# Side-chain replacements in a minibinder against Clostridioides difficile thiamine phosphate synthase

Target, which may be a single domain of the enzyme: YNVNENKILGLSLHKVEEVDYLEKLIRNQNIKIDYITLSHIYETKCKEGLNPKGIELLKEAKKITDIKIIALGGILPSNVKETLKYCDDFAIMSTIMRSKDIKKTISNYNEKLN

Starting minibinder: ERRPYALVPAPPGAASLLASLDGSRRGIIIILPADVDLSPLEDLDDGVLVVLVDPDGRGTARRYPPDDDDEEYRFDLDV

A model of the two together, with the target as the first chain:
């Protein structure tokens, strides 16, 4: 990726403790991990007053590791710019699967990123 | 139980190639089941990286809109 290797290894994580454990494994066992995903960043019930817990997960992971962080889960055009302050990239799934016009849905994200 | 592959206690590796297959630092990554119709993506103005994942844990990744020179990247999420 930044490396012209054909094989890239990533892990799906959900808690800061898992990031901390991964860093210990890397140091102790000389394991190469190229990126992690952190999910879910947002719940569908964003108005419950405890959101976004996932932003805090991203912030804490950034303090622990230099591994590339891909944010996943509940990312919408309305929150993507704030999310990217604390991660390197993001991924979406359900908003595309539920979309009646995939091109428009993608455009909504791109409008917020520019 | 039916769960999105690679999202919640997923078999390892589904997301393992996402960032390396997209040359953009801030591109959009889309993860979909393998049976989704992708024809609407063939004429996008801005490129995206699409990762298709089947129930067996195999995946393919491809940029959209496709380029004649693009190769489909296949990966095995074998553990």

In the starting model, the binder's first strand pairs with the backbone of target Ile92. Binder Ile28, Ile30 and Leu32 cover a hydrophobic patch of target Phe90, Ile92, Ile96, Met97 and Ile106, while binder Leu41, Asp43 and Leu44 meet the target helix bearing Ile102 and Lys103.

All structures and binding effects here are computed estimates, and only experiments could confirm them. Each trial modifies the working design, the best one so far, and is compared with it. Replacements always refer to the binder and come in groups, so any explanation involving one residue is an inference.

## Trial 1: Leu7→Val, Ser16→Gln, Ile28→Ser, Leu32→Lys

This variant underperforms in silico and cannot be placed reliably on the target. Binder Ile28 originally lies against target Phe90 and Ile92, and binder Leu32 against target Ile96 and Met97. A small polar serine and a charged lysine probably suit these oily surfaces poorly. The starting sequence remains the working design.

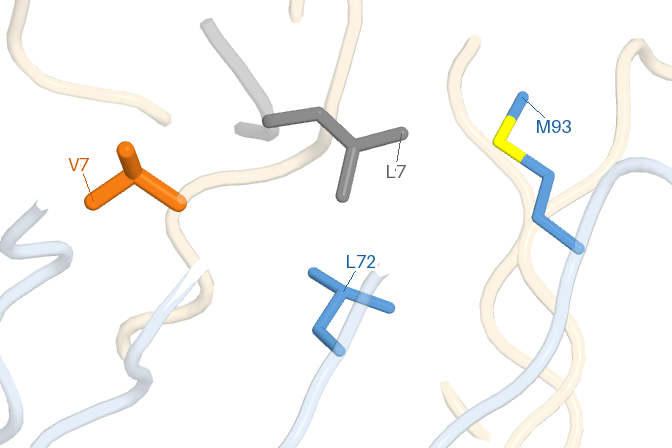
Leu7→Val near target Leu72 and Met93, with the variant laid onto the earlier pose, the old side chain gray, the new one orange and target residues blue. Here and below, any dashes link polar atoms that lie close in one sampled model; only those that persist from model to model count as bonds in the text.

## Trial 2: Leu17→Phe, Arg26→Glu, Ile29→Asn, Ile31→Arg

Predicted affinity is lower, with no dependable binding geometry. In the working design, binder Ile29 and Ile31 hydrogen-bond through their backbones to target Ile92 and rest their side chains on target Ala91. Asparagine and arginine could keep the backbone bonds, but give up isoleucine's nonpolar surface and strong preference for strands. The set is dropped.

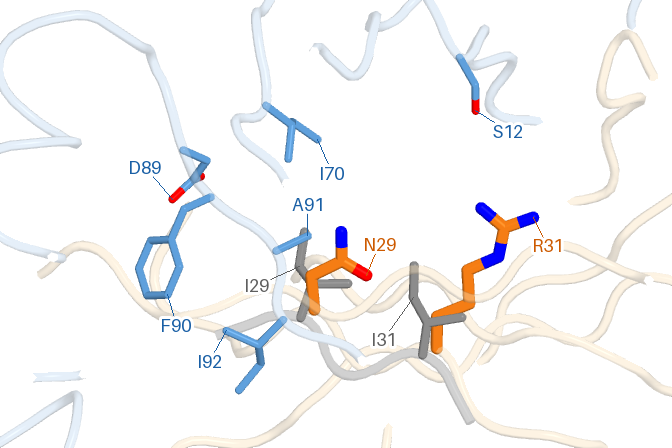
Ile29→Asn and Ile31→Arg beside target Ile70, Asp89, Ala91 and Ile92.

## Trial 3: Ile28→Leu, Leu32→Ala, Leu41→Ala

These replacements are predicted to weaken binding, and the pose becomes uncertain. Alanine would shorten binder positions 32 and 41, which reach target Ile96, Met97 and Ile102. All the new residues are nonpolar, so size and shape seem to matter too. None is kept.

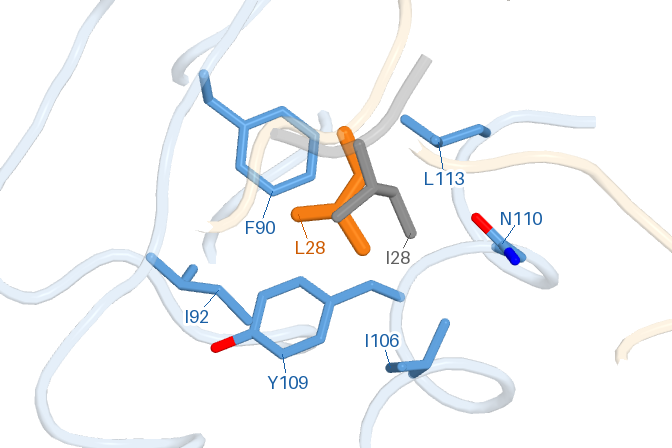
Ile28→Leu among target Phe90, Ile92, Ile106 and Tyr109.

## Trial 4: Ala6→Pro, Leu17→Phe, Phe75→His

The variant outperforms in silico and becomes the working design. Its replacements touch little: binder Phe17 grazes target Tyr35, Pro6 loses a faint contact with target Ser12, and position 75 still has no stable partner.

The gain may come from a shifted pose. Binder Ala10 now forms a backbone hydrogen bond with target Ile8, and binder Ile28 reaches target Tyr109. Binder Ile29 exchanges target Ile70 for Asp89.

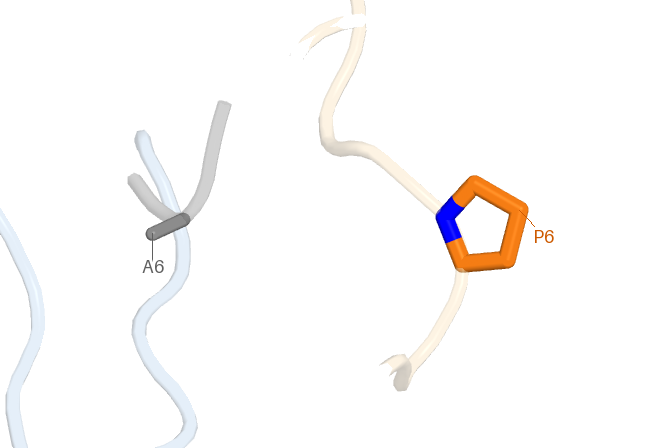
Ala6→Pro, with the old binder laid onto the new pose and no target residue close enough to draw.

## Trial 5: Ile28→Ala, Ile29→Leu, Ile31→Pro, Asp43→Ser

Predicted affinity falls sharply, and no trustworthy complex emerges. Proline lacks an amide hydrogen and fits strands poorly, so at binder position 31 it may disrupt pairing with target Ile92. Ala28 also offers much less surface to target Phe90, Ile92 and Tyr109. The working design stands.

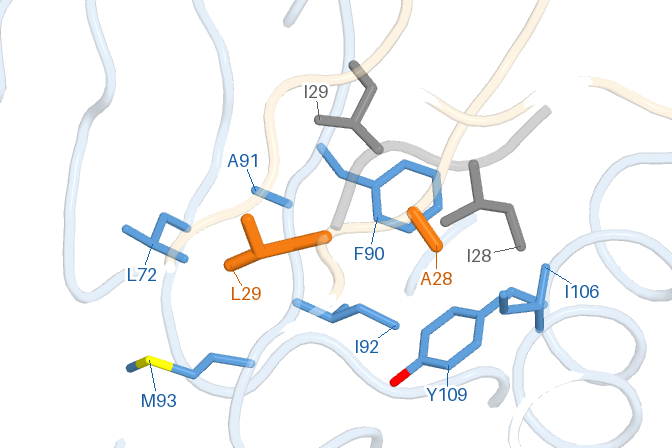
Ile29→Leu and Ile28→Ala near target Phe90, Ala91, Ile92 and Tyr109.

## Trial 6: Phe17→Tyr, Ile30→Tyr, Ile31→Phe

This combination is predicted to be very harmful and is set aside, with its pose unresolved. Binder Ile30 normally fits against target Ile92 and Ile96, and binder Ile31 against target Ala91. Rigid aromatic rings at these neighboring positions may crowd the paired strands apart.

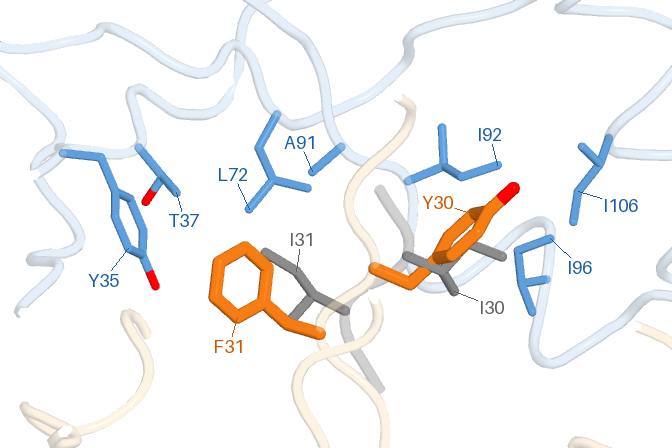
Ile31→Phe and Ile30→Tyr near target Ala91, Ile92, Ile96 and Ile106.

## Trial 7: Arg26→Lys, Leu41→Phe

The pair is predicted to strengthen binding and is carried forward. Where binder Leu41 reached only target Ile102, phenylalanine spans Ile96 and Ile102, plausibly filling spare hydrophobic space beside this binder loop. The pose adjusts, bringing binder Leu44 onto target Ile102 as well. Lys26 gives up only the arginine's marginal contact with target Asp89.

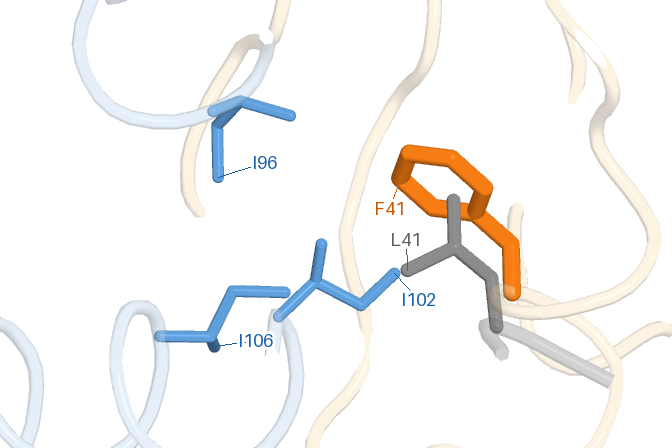
Leu41→Phe beside target Ile96, Ile102 and Ile106.

## Trial 8: Leu21→Tyr, Ile29→Met, Leu32→Phe, Asp43→Gln

The variant underperforms badly in silico, without a credible pose. Neutral glutamine cannot reproduce the salt bridge from binder Asp43 to target Lys103. The other replacements reshape binder side chains near target Lys68, Ala91 and Met97, so the cause could lie in several places. All are discarded.

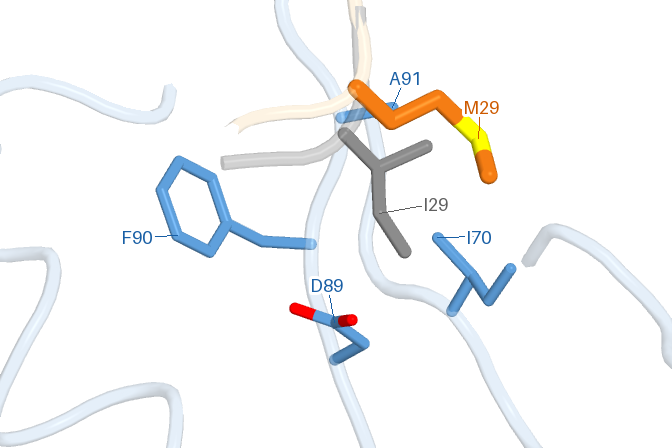
Ile29→Met near target Ile70, Asp89, Phe90 and Ala91.

## Trial 9: Arg2→Tyr, Pro11→Ile, Ala14→Tyr, Asp22→Tyr

Together these are predicted to be harmless, with affinity about unchanged. In a shifted pose, binder Tyr14 settles on target Ile8 and binder Val8 on target Tyr35, while Tyr2 and Ile11 brush target His40 and Ile8, respectively. The added packing may be offset by losing the salt bridge from binder Asp22 to target Lys68. The working design stays as it is.

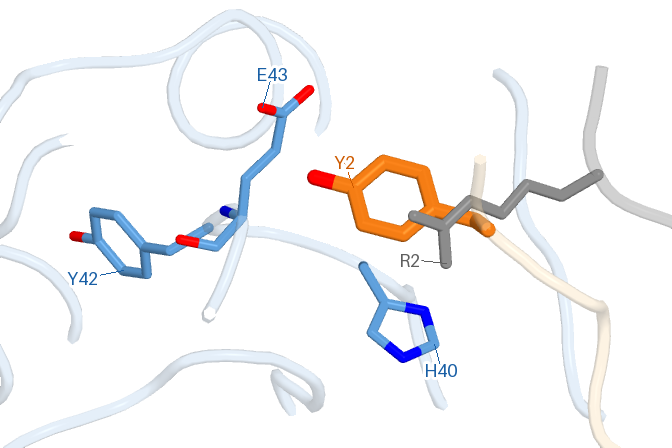
Arg2→Tyr near target His40, Tyr42 and Glu43, with the old binder laid onto the new pose.

## Trial 10: Ile28→Ala, Arg58→Asn, Gly59→Ala

Predicted binding is much weaker, so the set is dropped. Binder Ala28 still meets target Phe90 and Ile92 but no longer reaches Tyr109, suggesting that the lost bulk matters. As the binder moves, its Leu44 leaves target Ile102, and its Asp45 takes over from Asp43 in pairing with target Lys103. Binder positions 58 and 59 make no lasting contact, though they could affect the fold.

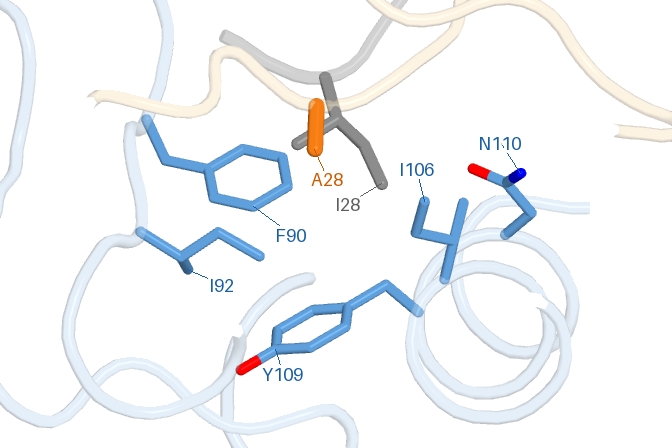
Ile28→Ala among target Phe90, Ile92, Ile106 and Tyr109.

## Trial 11: Leu18→Gln, His75→Phe, Leu77→His, Asp78→Val

Predicted affinity is higher, and this becomes the working design. The binder takes a different pose, in which its previously unengaged fourth strand joins the interface. Its Val78 forms backbone hydrogen bonds with target Gly10 and Ser12. Binder His77 lies against target Gly10 and Tyr35 and hydrogen-bonds to Ser12 and Tyr35, a fitting role for a polar ring.

Binder Phe75, a return to the starting residue, covers target Ile8 and Tyr35, while Gln18 skims target Ile8 and Asp34. Valine favors strands more than aspartate does, which may help this new pairing form.

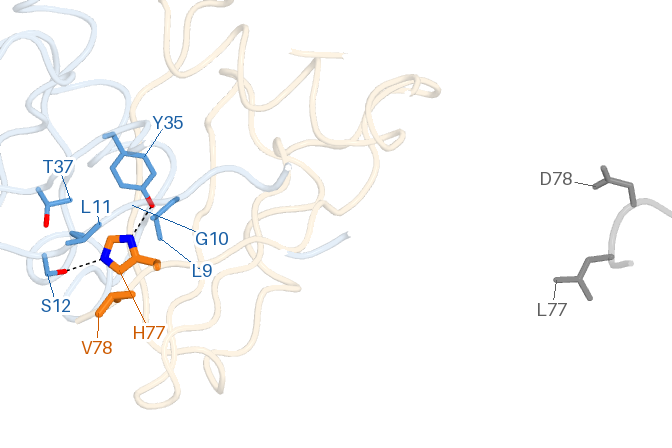
Leu77→His and Asp78→Val along target Gly10, Leu11, Ser12 and Tyr35, with the old binder laid onto the new pose.

## Trial 12: Val8→Ile, Asp22→Glu, Ile29→Arg, His77→Gln

This set is predicted to be harmful and is not adopted. Binder Arg29 gains a salt bridge with target Asp89 but brings its positive charge close to target Lys68. Binder Gln77 preserves the histidine's hydrogen bonds yet loses its packing against target Gly10. The pose also shifts, taking binder Leu21 away from target Tyr35 and Lys68. These costs may outweigh the new charge pair.

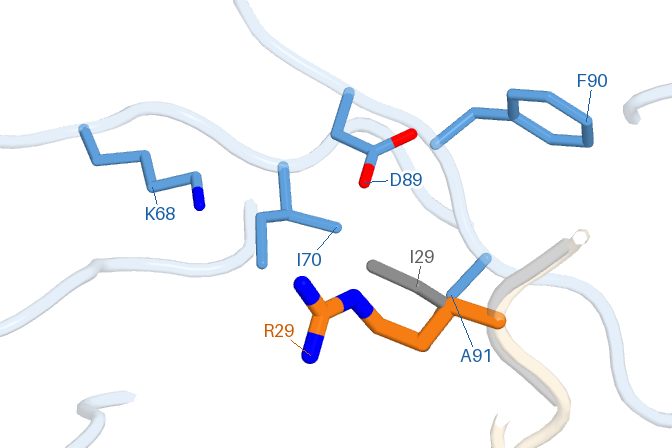
Ile29→Arg near target Lys68, Ile70, Asp89 and Ala91.

## Trial 13: Val8→Leu, Leu21→Ile, Ile28→Leu

These replacements are predicted to weaken binding greatly, and the working design is retained. Binder Leu21 had nestled among target Ile8, Tyr35 and Lys68, with a backbone hydrogen bond to Lys68, and isoleucine keeps none of this. Binder Leu28 trades target Ile92 for Ile106, and in the altered pose binder Leu32 leaves target Met97. Leucine and isoleucine differ only in branching, which may be enough to spoil a close fit.

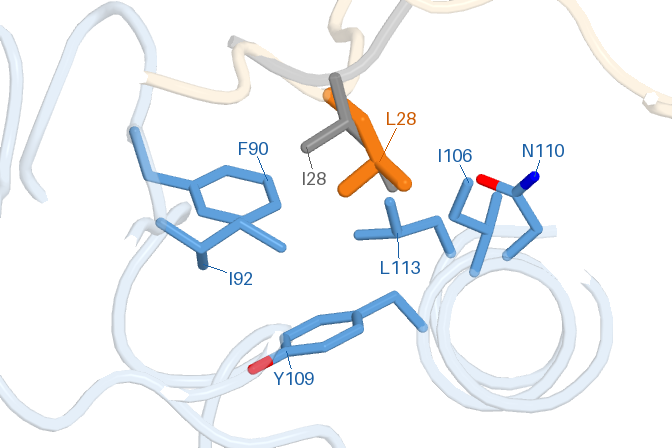
Ile28→Leu beside target Phe90, Ile92, Ile106 and Tyr109.

## Trial 14: Ile31→Met, Val51→Ile, Leu52→Ala, Asp76→Arg

The group is predicted to be helpful and enters the working design. Binder Met31 keeps its contact with target Ala91 and its backbone bond to Ile92, and extends to target Thr37. A long, flexible side chain may reach there without crowding the strands.

Binder Ile29 also regains target Ile70, and binder His77 adds target Leu11. Arg76 keeps the backbone bond to target Gly10 but loses that to Ile8, while contacts at binder positions 51 and 52 are unchanged.

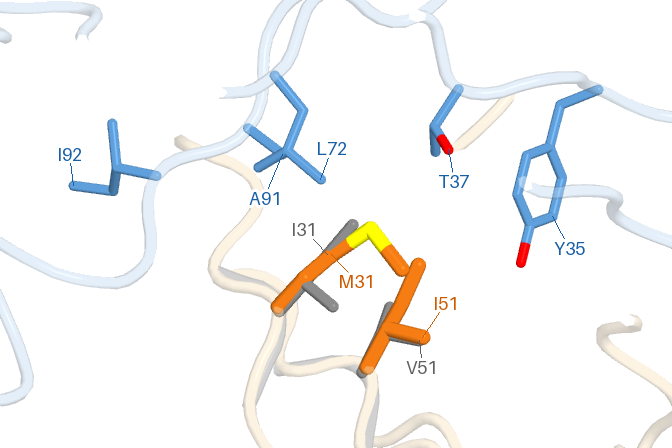
Ile31→Met and Val51→Ile near target Tyr35, Thr37, Ala91 and Ile92.

## Trial 15: Arg76→Val, Val78→Asp

The pair underperforms in silico and is left behind. Both binder positions lose their backbone bonds to the target's Gly10–Ser12 stretch: Val76 only grazes target Lys7, and Asp78 has no stable partner. The shift also separates binder Phe75 from target Tyr35 and binder Met31 from target Thr37. Although the lost bonds involve the backbone, the side chains appear to govern whether this strand lines up.

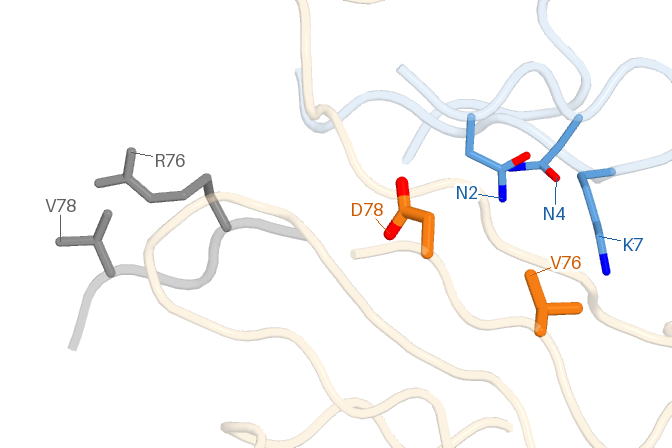
Val78→Asp and Arg76→Val with target Asn2, Asn4 and Lys7, and the old binder laid onto the new pose.

## Trial 16: Ile29→Val, Leu32→Met, Arg76→Ser

Predicted affinity is lower, so nothing is carried forward. The shorter binder Val29 keeps its backbone pairing and target Ala91 but loses Ile70 and Asp89. Binder Met32 gives up leucine's packing on target Met97 for glancing contacts with Met93 and Ile96, and binder Ile30 loses target Ile106. Ser76 restores a backbone bond to target Ile8, apparently too little to compensate.

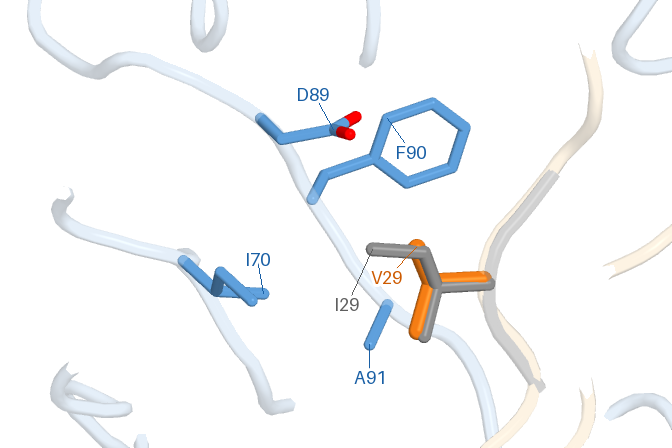
Ile29→Val near target Ile70, Asp89, Phe90 and Ala91.

## Trial 17: Leu32→Ala, Pro40→Ala, Val48→Ile, Tyr73→Ile

A large loss of affinity is predicted, and the working design holds. Binder Ala32 only just reaches target Met97. Binder Ile73, lacking tyrosine's ring and hydroxyl, loses the hydrogen bond to the backbone of target Asn6 and most of the contact with Ile8. Contacts at binder positions 40 and 48 change little, but the pose moves, pulling binder Ile30 off target Ile106 and binder Pro33 off target Met97.

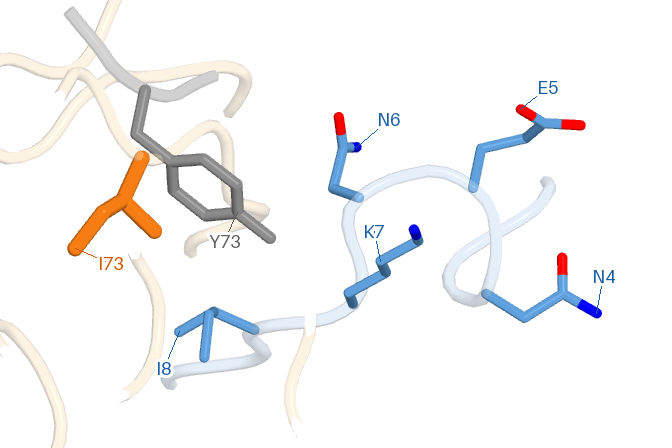
Tyr73→Ile near target Asn6, Lys7 and Ile8.

## Trial 18: Pro9→Asn, Leu32→His

This variant underperforms by a wide margin in silico and is not kept. Binder His32 leaves target Met97 and merely brushes Met93, and binder Ile30 and Pro33 again lose target Ile106 and Met97 as the pose shifts. A polar ring is probably a poor substitute for leucine here. Binder position 9 has no steady contact either way, though losing proline could loosen its loop.

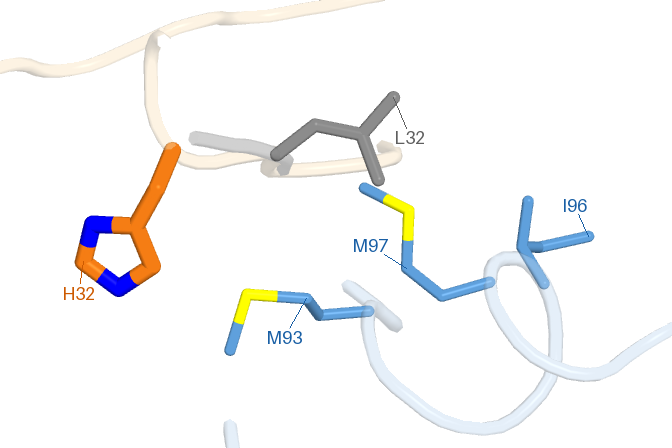
Leu32→His near target Met93, Ile96 and Met97.

## The resulting design and what this target wants

The best design comes from trial 14 and builds on trials 4, 7 and 11. It far outperforms the start in silico, with a confidently modelled interface.

Final minibinder: ERRPYPLVPAPPGAASFQASLDGSRKGIIIMLPADVDLSPFEDLDDGVLVIAVDPDGRGTARRYPPDDDDEEYRFRHVV

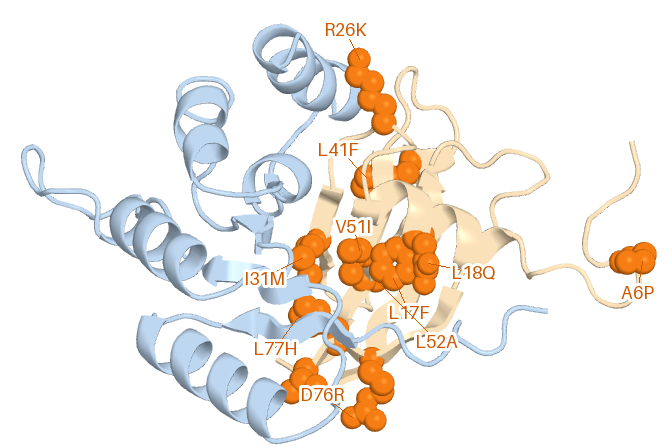
The whole final complex, with the target pale blue, the binder pale orange and side chains that differ from the start as orange spheres.

The predictions favor a binder that pairs backbones with the target in two places. Along target Ile92, they favor isoleucine at binder positions 28 to 30, flexible methionine at 31, and leucine at 32 against target Met97. Nearby, binder Phe41, Leu44 and Val48 supply nonpolar cover for target Ile96, Ile102 and Ile106, with Asp43 beside target Lys103.

Along target Gly10 to Ser12, the favored binder strand carries Arg76, a polar ring at 77 and strand-forming valine at 78. Aromatic binder residues at 17, 73 and 75, together with Leu21, gather around target Ile8 and Tyr35.

The predictions disfavor shrinking or rebranching binder positions 28, 29 and 32, or making them polar. They also argue against proline or aromatic rings at 30–31, isoleucine at 21 or 73, and aspartate at 78. Since no replacement is tested alone, these preferences are best supported where they recur, as at binder positions 28, 29 and 32.